Mutations at the interface of a nanobody against a bacterial NADPH-dependent 7-cyano-7-deazaguanine reductase

The target is NADPH-dependent 7-cyano-7-deazaguanine reductase from Bacteria, an enzyme in the pathway to the modified tRNA base queuosine; the sequence below may be one domain of it. The binder is a nanobody, a single antibody domain of 115 residues. No binding has been measured here: every structure and every effect described is computed.

Target sequence: MTEKFRQLGSGETKYEYQVNPELLETFTNPYPDRPYKVTFTTQEVTSLCPITGQPDFYRITIRYIPARHCLESKSLKLYLFSFRQSGMFAETMANRILDDLVQVCGPRWMQVESVMNPRGGIGLTVVVEHGVDDLV

Starting design: QVQLQESGGGLVQAGGSLRLSCAASGSSSPIELGTWYRQAPGKQREWVATMFTGLPDMYASSVEGRFTLSRDNAKNTVYLQMNSLKPEDTAVYYCNLFIDDEFYWGQGTQVTVSS

This is the structural model for those sequences.
């Protein structure tokens, strides 16, 4: 009940601080008869370094070709927020995101690209894929 | 070409306050993510706080309750209000801003807290 004095000021948004794929929602693909790509990009994803306990900040790009279901974007943001206090390597997080999204929406193809903000000059990019991208 | 100007550092006695500023020039795009790091002599750079656009801000446990993030979108500037300063807060403070799909670093500003 104290979230109202934080930067969002919203008492109606419930944030979860443990990875929770049950937050994910989908809607029926309105155009199932033609393939198309959907792209979601956010820079507001955070997890904790398992070694130092300090947060890492990621640009996450999700690209997919929907089959029967499309990801609902508000629930996707809440799902991604749920990583904020979890200790994970970048490789683990990207693969977990892919697996959870595939499970919930069953896409024909999906790619998760995770670009970690470099703090010491070494960049880390993880790209994970499911399915086949036959849309050119 | 985006350039960052940090300011507001200096010498202050323990218990005092400072406000750091990080102003972005060379772009009209909004700041989407703003982070402060600090590096004390002989230590590794450590995360201090991060301001988000649509999510709760984050603070390191060592500064939570004492430091507060804010922004002025008209000036494309992020602020770090530092209250109840302690000698262990002495460090060079760096801002890191995400603007227009790119991260930019400031040059650093010295904060020195005397006992």

Residues are numbered sequentially along each chain, so the nanobody numbers follow no antibody scheme.

In the modelled complex, CDR2 supplies most of the contacts. Binder F52 packs against target E44, F57 and R84, and binder L55 against target Y15, E44 and F81. Binder P56 covers target Y15 and F81, while M58 reaches target T46, P55 and R84. The backbones of binder T53 and G54 both hydrogen-bond to target E44, and the backbone of P56 does so to target R84. Beside this loop, framework residue W47 lies on target P55 and F57, its backbone bonded to target Q54; T50 also touches target F57, and Y37 touches target R119. CDR3 covers the other side: N96 hydrogen-bonds to target N117, F98 rests on target Q43, F103 meets target Q43 and N117, and D101 forms a salt bridge with target R59. The site is thus mixed, with greasy and aromatic patches lying among charged side chains.

1. The first candidate carries the mutation P56F, in CDR2. P56 packs on target Y15 and F81, and its backbone hydrogen-bonds to target R84. With phenylalanine there, predicted affinity falls sharply, and the working design stays as it was. The model finds no placement it trusts, so no new contacts can be read. Phenylalanine is much bulkier than proline, and the likely reason is that the loop has no room for it.

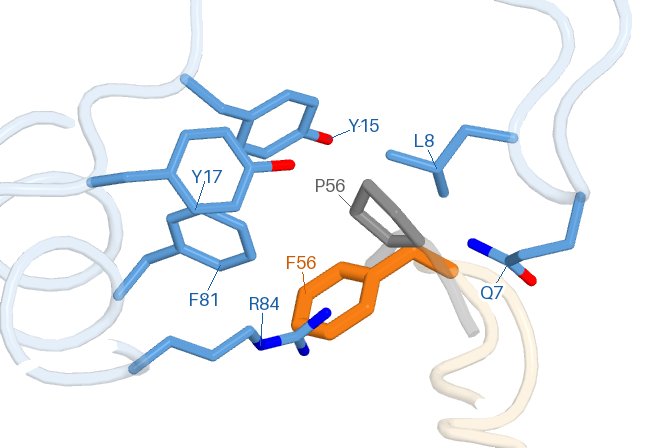
Binder mutation P56F laid onto the earlier design's pose, with the old side chain gray, the new one orange and target residues including Y15, F81 and R84 blue. Each close-up shows one of several predicted models, with close polar atoms joined by dashes; only those that persist from model to model count as bonds in the text.

2. This candidate pairs M58F in CDR2 with F103Y in CDR3. M58 packs on target T46, P55 and R84; F103 packs on target Q43 and N117. The pair ranks far lower than the working design, which is kept. Neither new side chain has a reliable modelled position. A rigid ring may fit less well than flexible methionine among the target's side chains, but the two mutations came together and the fault cannot be assigned to either.

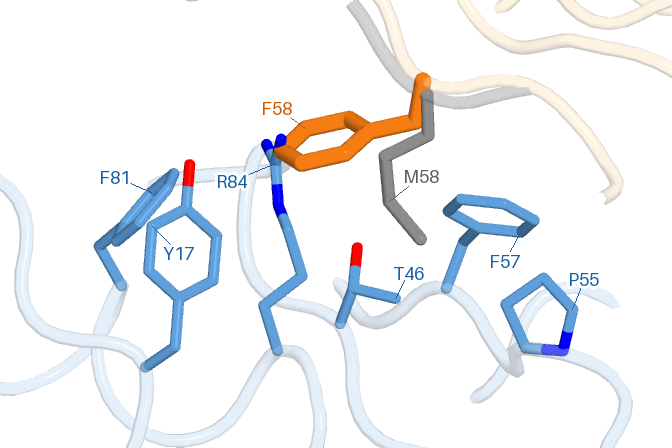
Binder mutation M58F laid onto the earlier design's pose, near target T46, P55, F57 and R84.

3. D101V changes a CDR3 residue that meets target R59 twice, through a salt bridge and through a backbone hydrogen bond. The candidate is far less likely to bind, by the model, and the mutation is not carried forward. Its interface is not confidently predicted. Valine has no charge to offer the positive R59, which probably contributes to the loss.

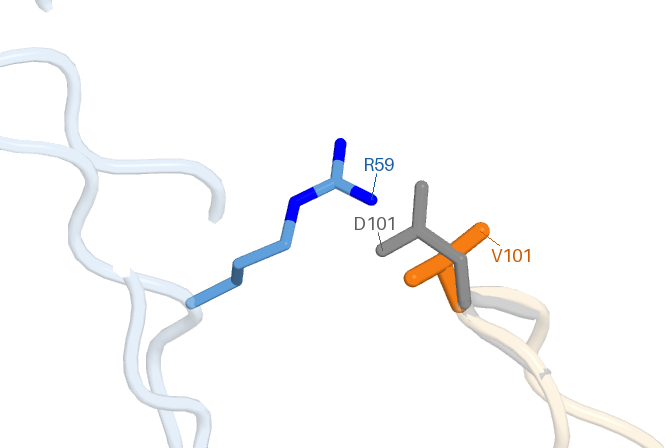
Binder mutation D101V laid onto the earlier design's pose, beside target R59.

4. L33I is a small change in CDR1, where L33 only grazes target Q43 and F57. Even so, it is predicted to weaken binding greatly, and the working design is unchanged. The model offers no dependable pose for the isoleucine version. The two side chains are equal in size and equally greasy, and such light contacts do not explain so large a drop.

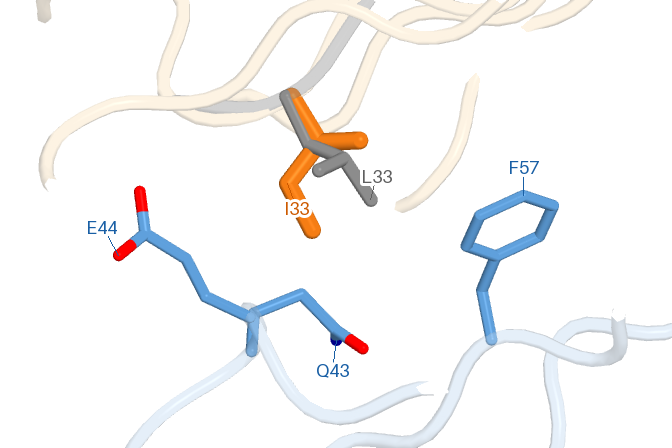
Binder mutation L33I laid onto the earlier design's pose, near target Q43, E44 and F57.

5. Two CDR2 mutations, L55I and D57P, are combined here. L55 packs on target Y15, E44 and F81, whereas D57 makes only slight contact with target R84. The candidate ranks far worse, and neither mutation is kept. Once more no trustworthy arrangement emerges. Proline stiffens a backbone and may disturb the loop, though the pair alone cannot show which mutation does the harm.

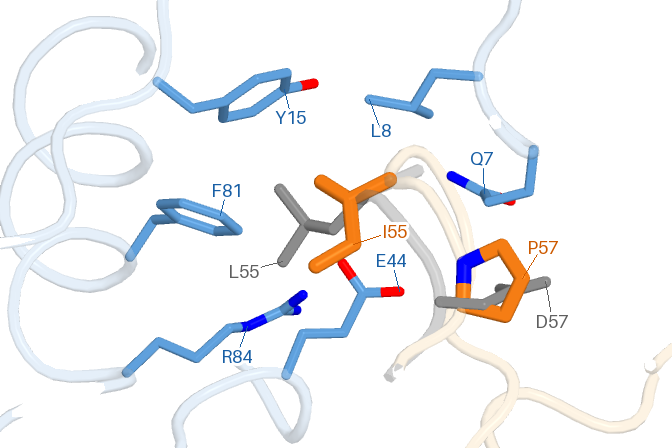
Binder mutations L55I and D57P laid onto the earlier design's pose, near target Y15, E44, F81 and R84.

6. G54T places a side chain where CDR2 had none; G54 meets the target only through its backbone's hydrogen bond to E44. Predicted affinity rises by a large margin, and G54T enters the working design. The backbone of T54 now bonds to target E44 and K77, and its side chain hydrogen-bonds to both as well. The gain plausibly comes from the added hydroxyl, a small polar group facing two charged residues.

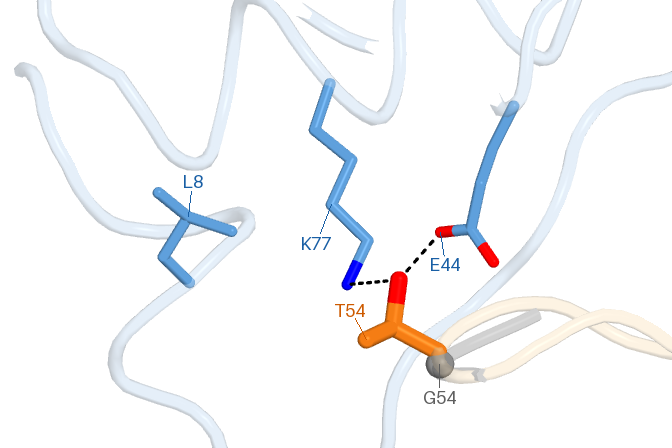
Binder mutation G54T, near target E44 and K77.

7. L55R and D57G are tried together on the new working design. L55 now packs on target K77 as well as Y15, E44 and F81, and D57 still only brushes target R84. The candidate is far less likely to bind, by the model, and both mutations are dropped. The new residues have no confident position. Arginine brings a positive charge close to target K77 and R84, a probable source of repulsion, but the effect of D57G is not separated from it.

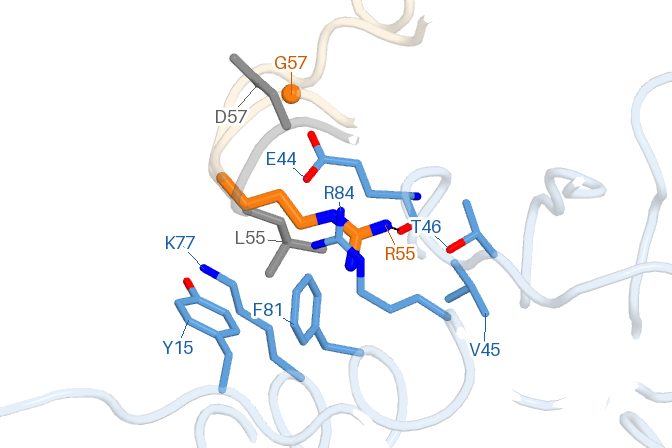
Binder mutations L55R and D57G, near target Y15, E44, K77, F81 and R84.

8. Two neighbours change at once: T54V and L55A. T54 hydrogen-bonds to target E44 and K77 through both backbone and side chain, and L55 packs on target Y15, E44, K77 and F81. Together they rank plainly worse, so the working design stands. V54 keeps only its backbone bond to target E44. A55 packs on target F81 alone, although its backbone gains a bond to E44. Lost polar contact and lost greasy surface both offer reasons, and the pair does not tell them apart.

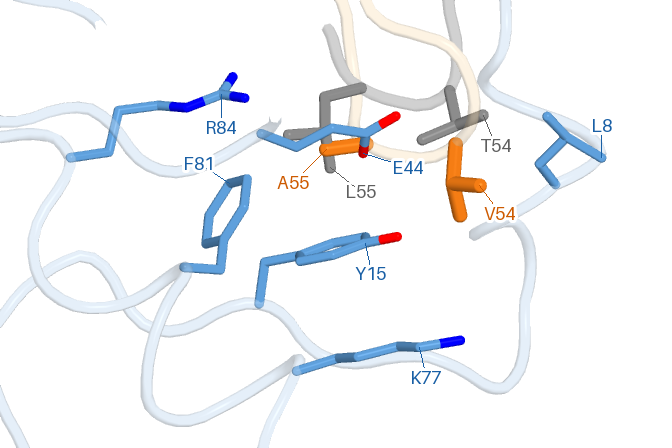
Binder mutations T54V and L55A, near target Y15, E44, K77 and F81.

9. F103H alters the CDR3 aromatic, which in the working design packs on target N117. This mutation is predicted to weaken binding, and F103 is retained. H103 still packs on target N117 and even adds a hydrogen bond to it, while the T54 backbone loses its bond to target K77. The local contacts do not readily account for the decline; perhaps the more polar ring suits this spot less well than phenylalanine.

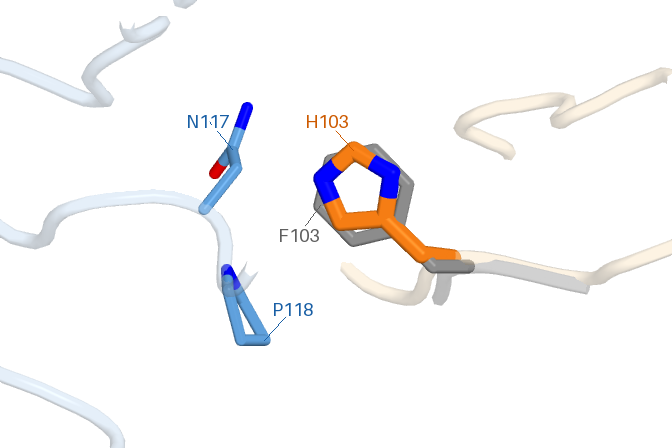
Binder mutation F103H, near target N117 and P118.

10. M58K puts a charged chain at the CDR2 position that packs on target T46, P55 and R84. Predicted affinity drops steeply, and M58 remains. No reliable pose comes with the change. Lysine is also long and flexible, so its positive charge, close to that of target R84, is the likelier problem.

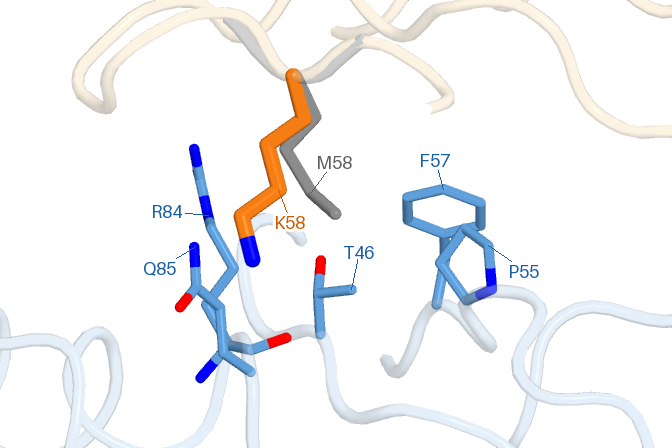
Binder mutation M58K laid onto the earlier design's pose, near target T46, P55, F57 and R84.

11. D57H is made on its own, at a CDR2 residue that barely reaches target R84. The candidate ranks level with the working design, which is not replaced. H57 touches R84 just as lightly. With so little contact before or after, the side chain here probably matters little to this swap.

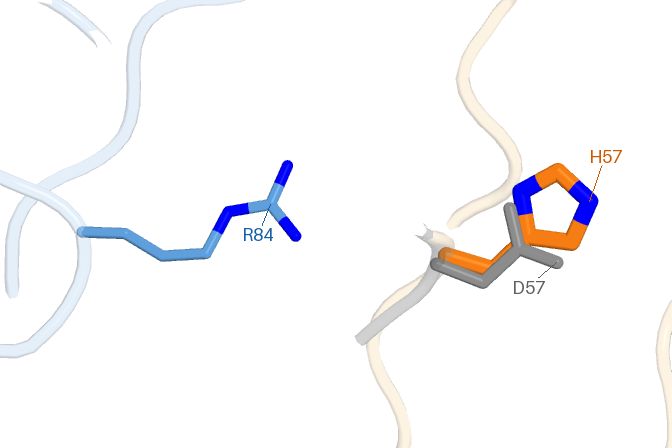
Binder mutation D57H, near target R84.

12. E32T, in CDR1, removes a negative charge from a residue with only faint contact to target Q43 and E44. Predicted binding is essentially unchanged, and the mutation is not adopted. T32 stays just as distant from both target residues, so the charge appears to do little work there.

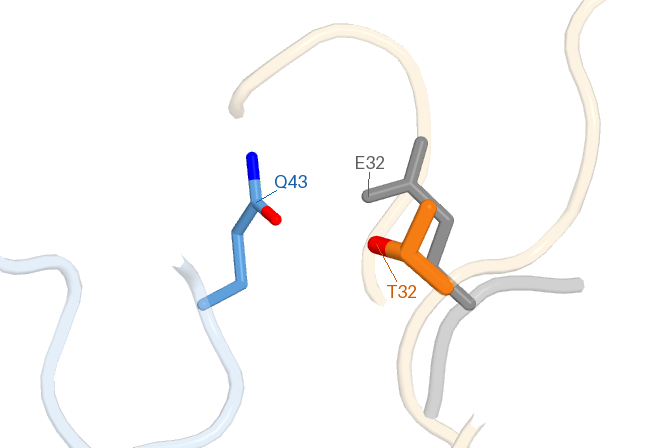
Binder mutation E32T, near target Q43.

13. F52Y and L55I form another CDR2 pair. F52 packs on target E44, F57 and R84; L55 packs on target Y15, E44, K77 and F81. The candidate ranks higher, and both mutations join the working design. Y52 still packs on E44 and R84, gives up F57 and hydrogen-bonds to target T46, while I55 keeps all the contacts of L55. Elsewhere L33 now packs on target F57, but T54 loses its side-chain bond to K77 and M58 its contact with T46. The tyrosine hydroxyl may account for the gain, though neither mutation is tested alone.

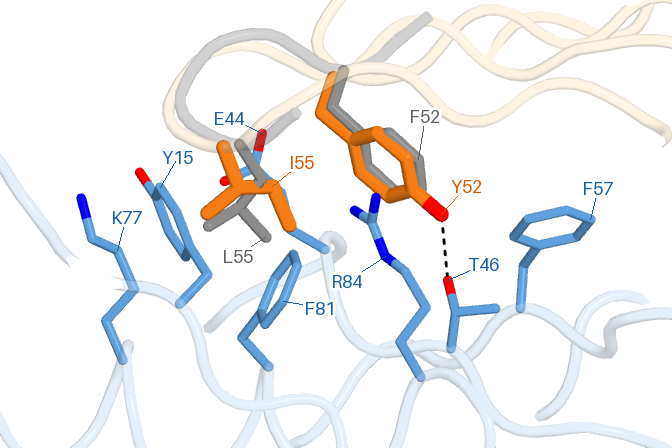
Binder mutations F52Y and L55I, near target Y15, E44, T46, F57, K77 and R84.

14. N96T affects the CDR3 residue whose side chain hydrogen-bonds to target N117. The result is a far lower rank, and N96 stays. T96 hardly meets N117, the whole pose shifts, and L33 no longer packs on target F57. Threonine is polar too, but shorter, and probably cannot replace the asparagine's bond.

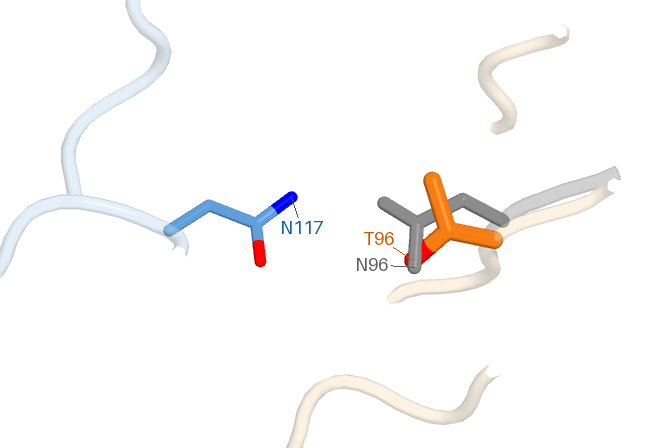
Binder mutation N96T, near target N117.

15. D101E keeps the negative charge of CDR3 but lengthens the side chain that carries it. D101 holds target R59 by a salt bridge and a backbone hydrogen bond. By the model, this candidate is about as likely to bind as the working design, which is retained. E101 makes only slight contact with R59, so the contacts do not explain the steady rank; a negative charge in the neighbourhood may be enough.

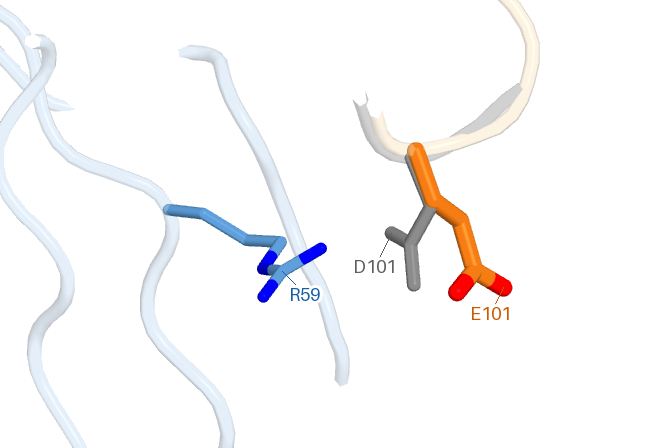
Binder mutation D101E, near target R59.

16. T53V removes a hydroxyl from CDR2 at a residue whose listed contact is its backbone's hydrogen bond to target E44. Predicted affinity neither rises nor falls appreciably, and T53 is kept. V53 makes the same backbone bond, which fits a position where the side chain contributes little.

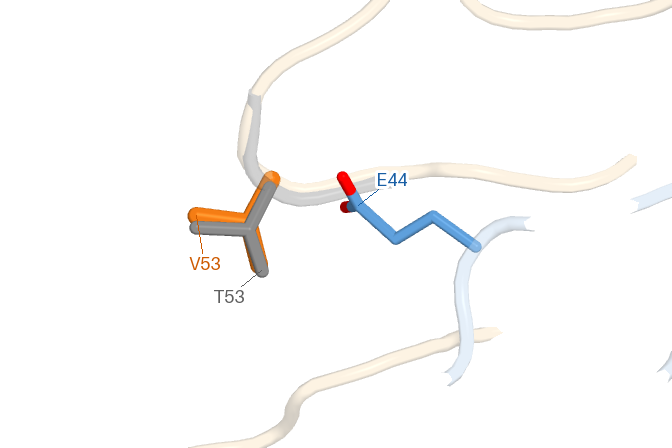
Binder mutation T53V, near target E44.

17. T35V is a CDR1 mutation at a residue packing on target F57. It is predicted to strengthen binding, and it becomes part of the working design. V35 packs on F57 as before, and M58 regains its contact with target T46. Valine has nearly the shape of threonine without the hydroxyl, so a greasier surface against the aromatic ring is the probable benefit.

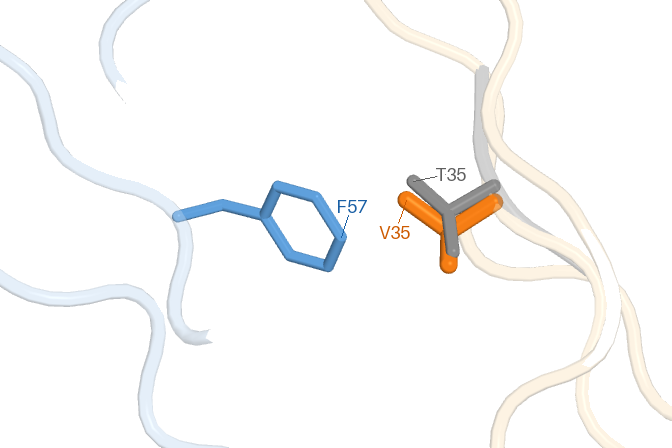
Binder mutation T35V, near target F57.

18. D101E is repeated, now with V35 in place. D101 forms a salt bridge with target R59. This time the candidate ranks lower, and aspartate stays. E101 preserves the salt bridge, while M58 loses its packing on target P55. The charge is intact, so the cost may lie in the longer side chain and the small rearrangement around it.

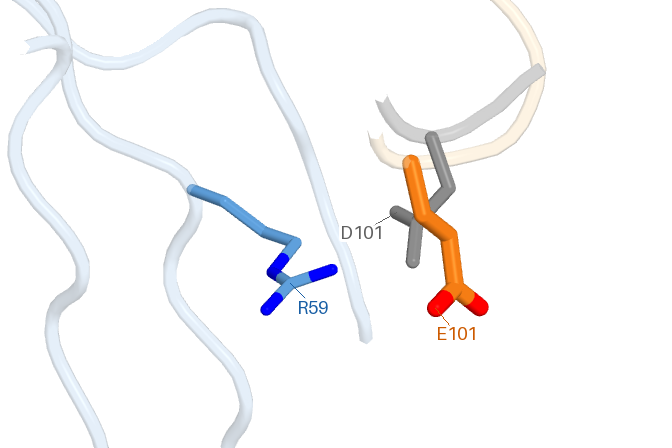
Binder mutation D101E in the later working design, near target R59.

The best design overall is the one carrying G54T, F52Y, L55I and T35V, predicted to bind far better than the starting design, with a confidently modelled interface.

Final design: QVQLQESGGGLVQAGGSLRLSCAASGSSSPIELGVWYRQAPGKQREWVATMYTTIPDMYASSVEGRFTLSRDNAKNTVYLQMNSLKPEDTAVYYCNLFIDDEFYWGQGTQVTVSS

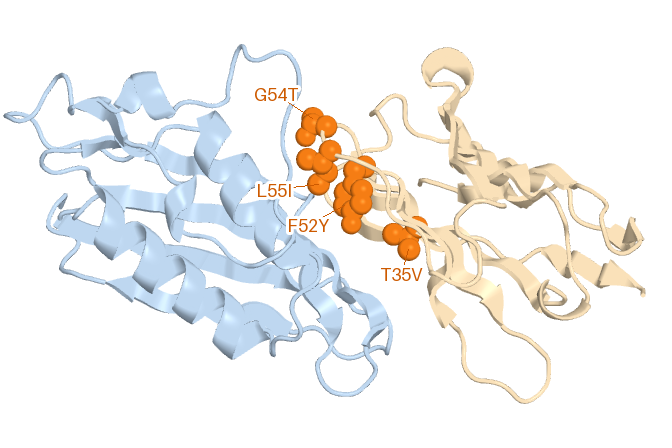
The whole final complex, with the target pale blue, the binder pale orange and the side chains that differ from the starting design shown as orange spheres.

What this target wants from a binder, as far as the predictions go, is a CDR2 loop that is greasy where it meets the target's rings and polar where it meets target E44 and K77. Position 54 favors threonine over glycine. Position 55 favors a mid-sized greasy side chain: isoleucine serves in the final design, while alanine and arginine appear only in weaker pairs. Tyrosine at 52 is favored alongside I55, without proof that it helps alone. Position 58 favors methionine; lysine is strongly disfavored, and phenylalanine fails in a pair. P56 should not give way to a bulky ring.

Around target F57, valine is favored at 35 and leucine at 33, where even isoleucine is costly for reasons the contacts do not show. W47 and T50 also pack there, but were never varied.

In CDR3, N96 should keep its hydrogen bond to target N117, and F103 is preferred to histidine. Position 101 needs a negative charge facing target R59, with aspartate the safer choice, since glutamate is neutral in one background and worse in another. Positions 32 and 53 tolerate the single changes tried, as does 57 with histidine; proline and glycine at 57 were seen only in failing pairs and remain doubtful. Above all, the predictions advise against adding positive charge near target K77 and R84, and against trading a fitted side chain for a larger one.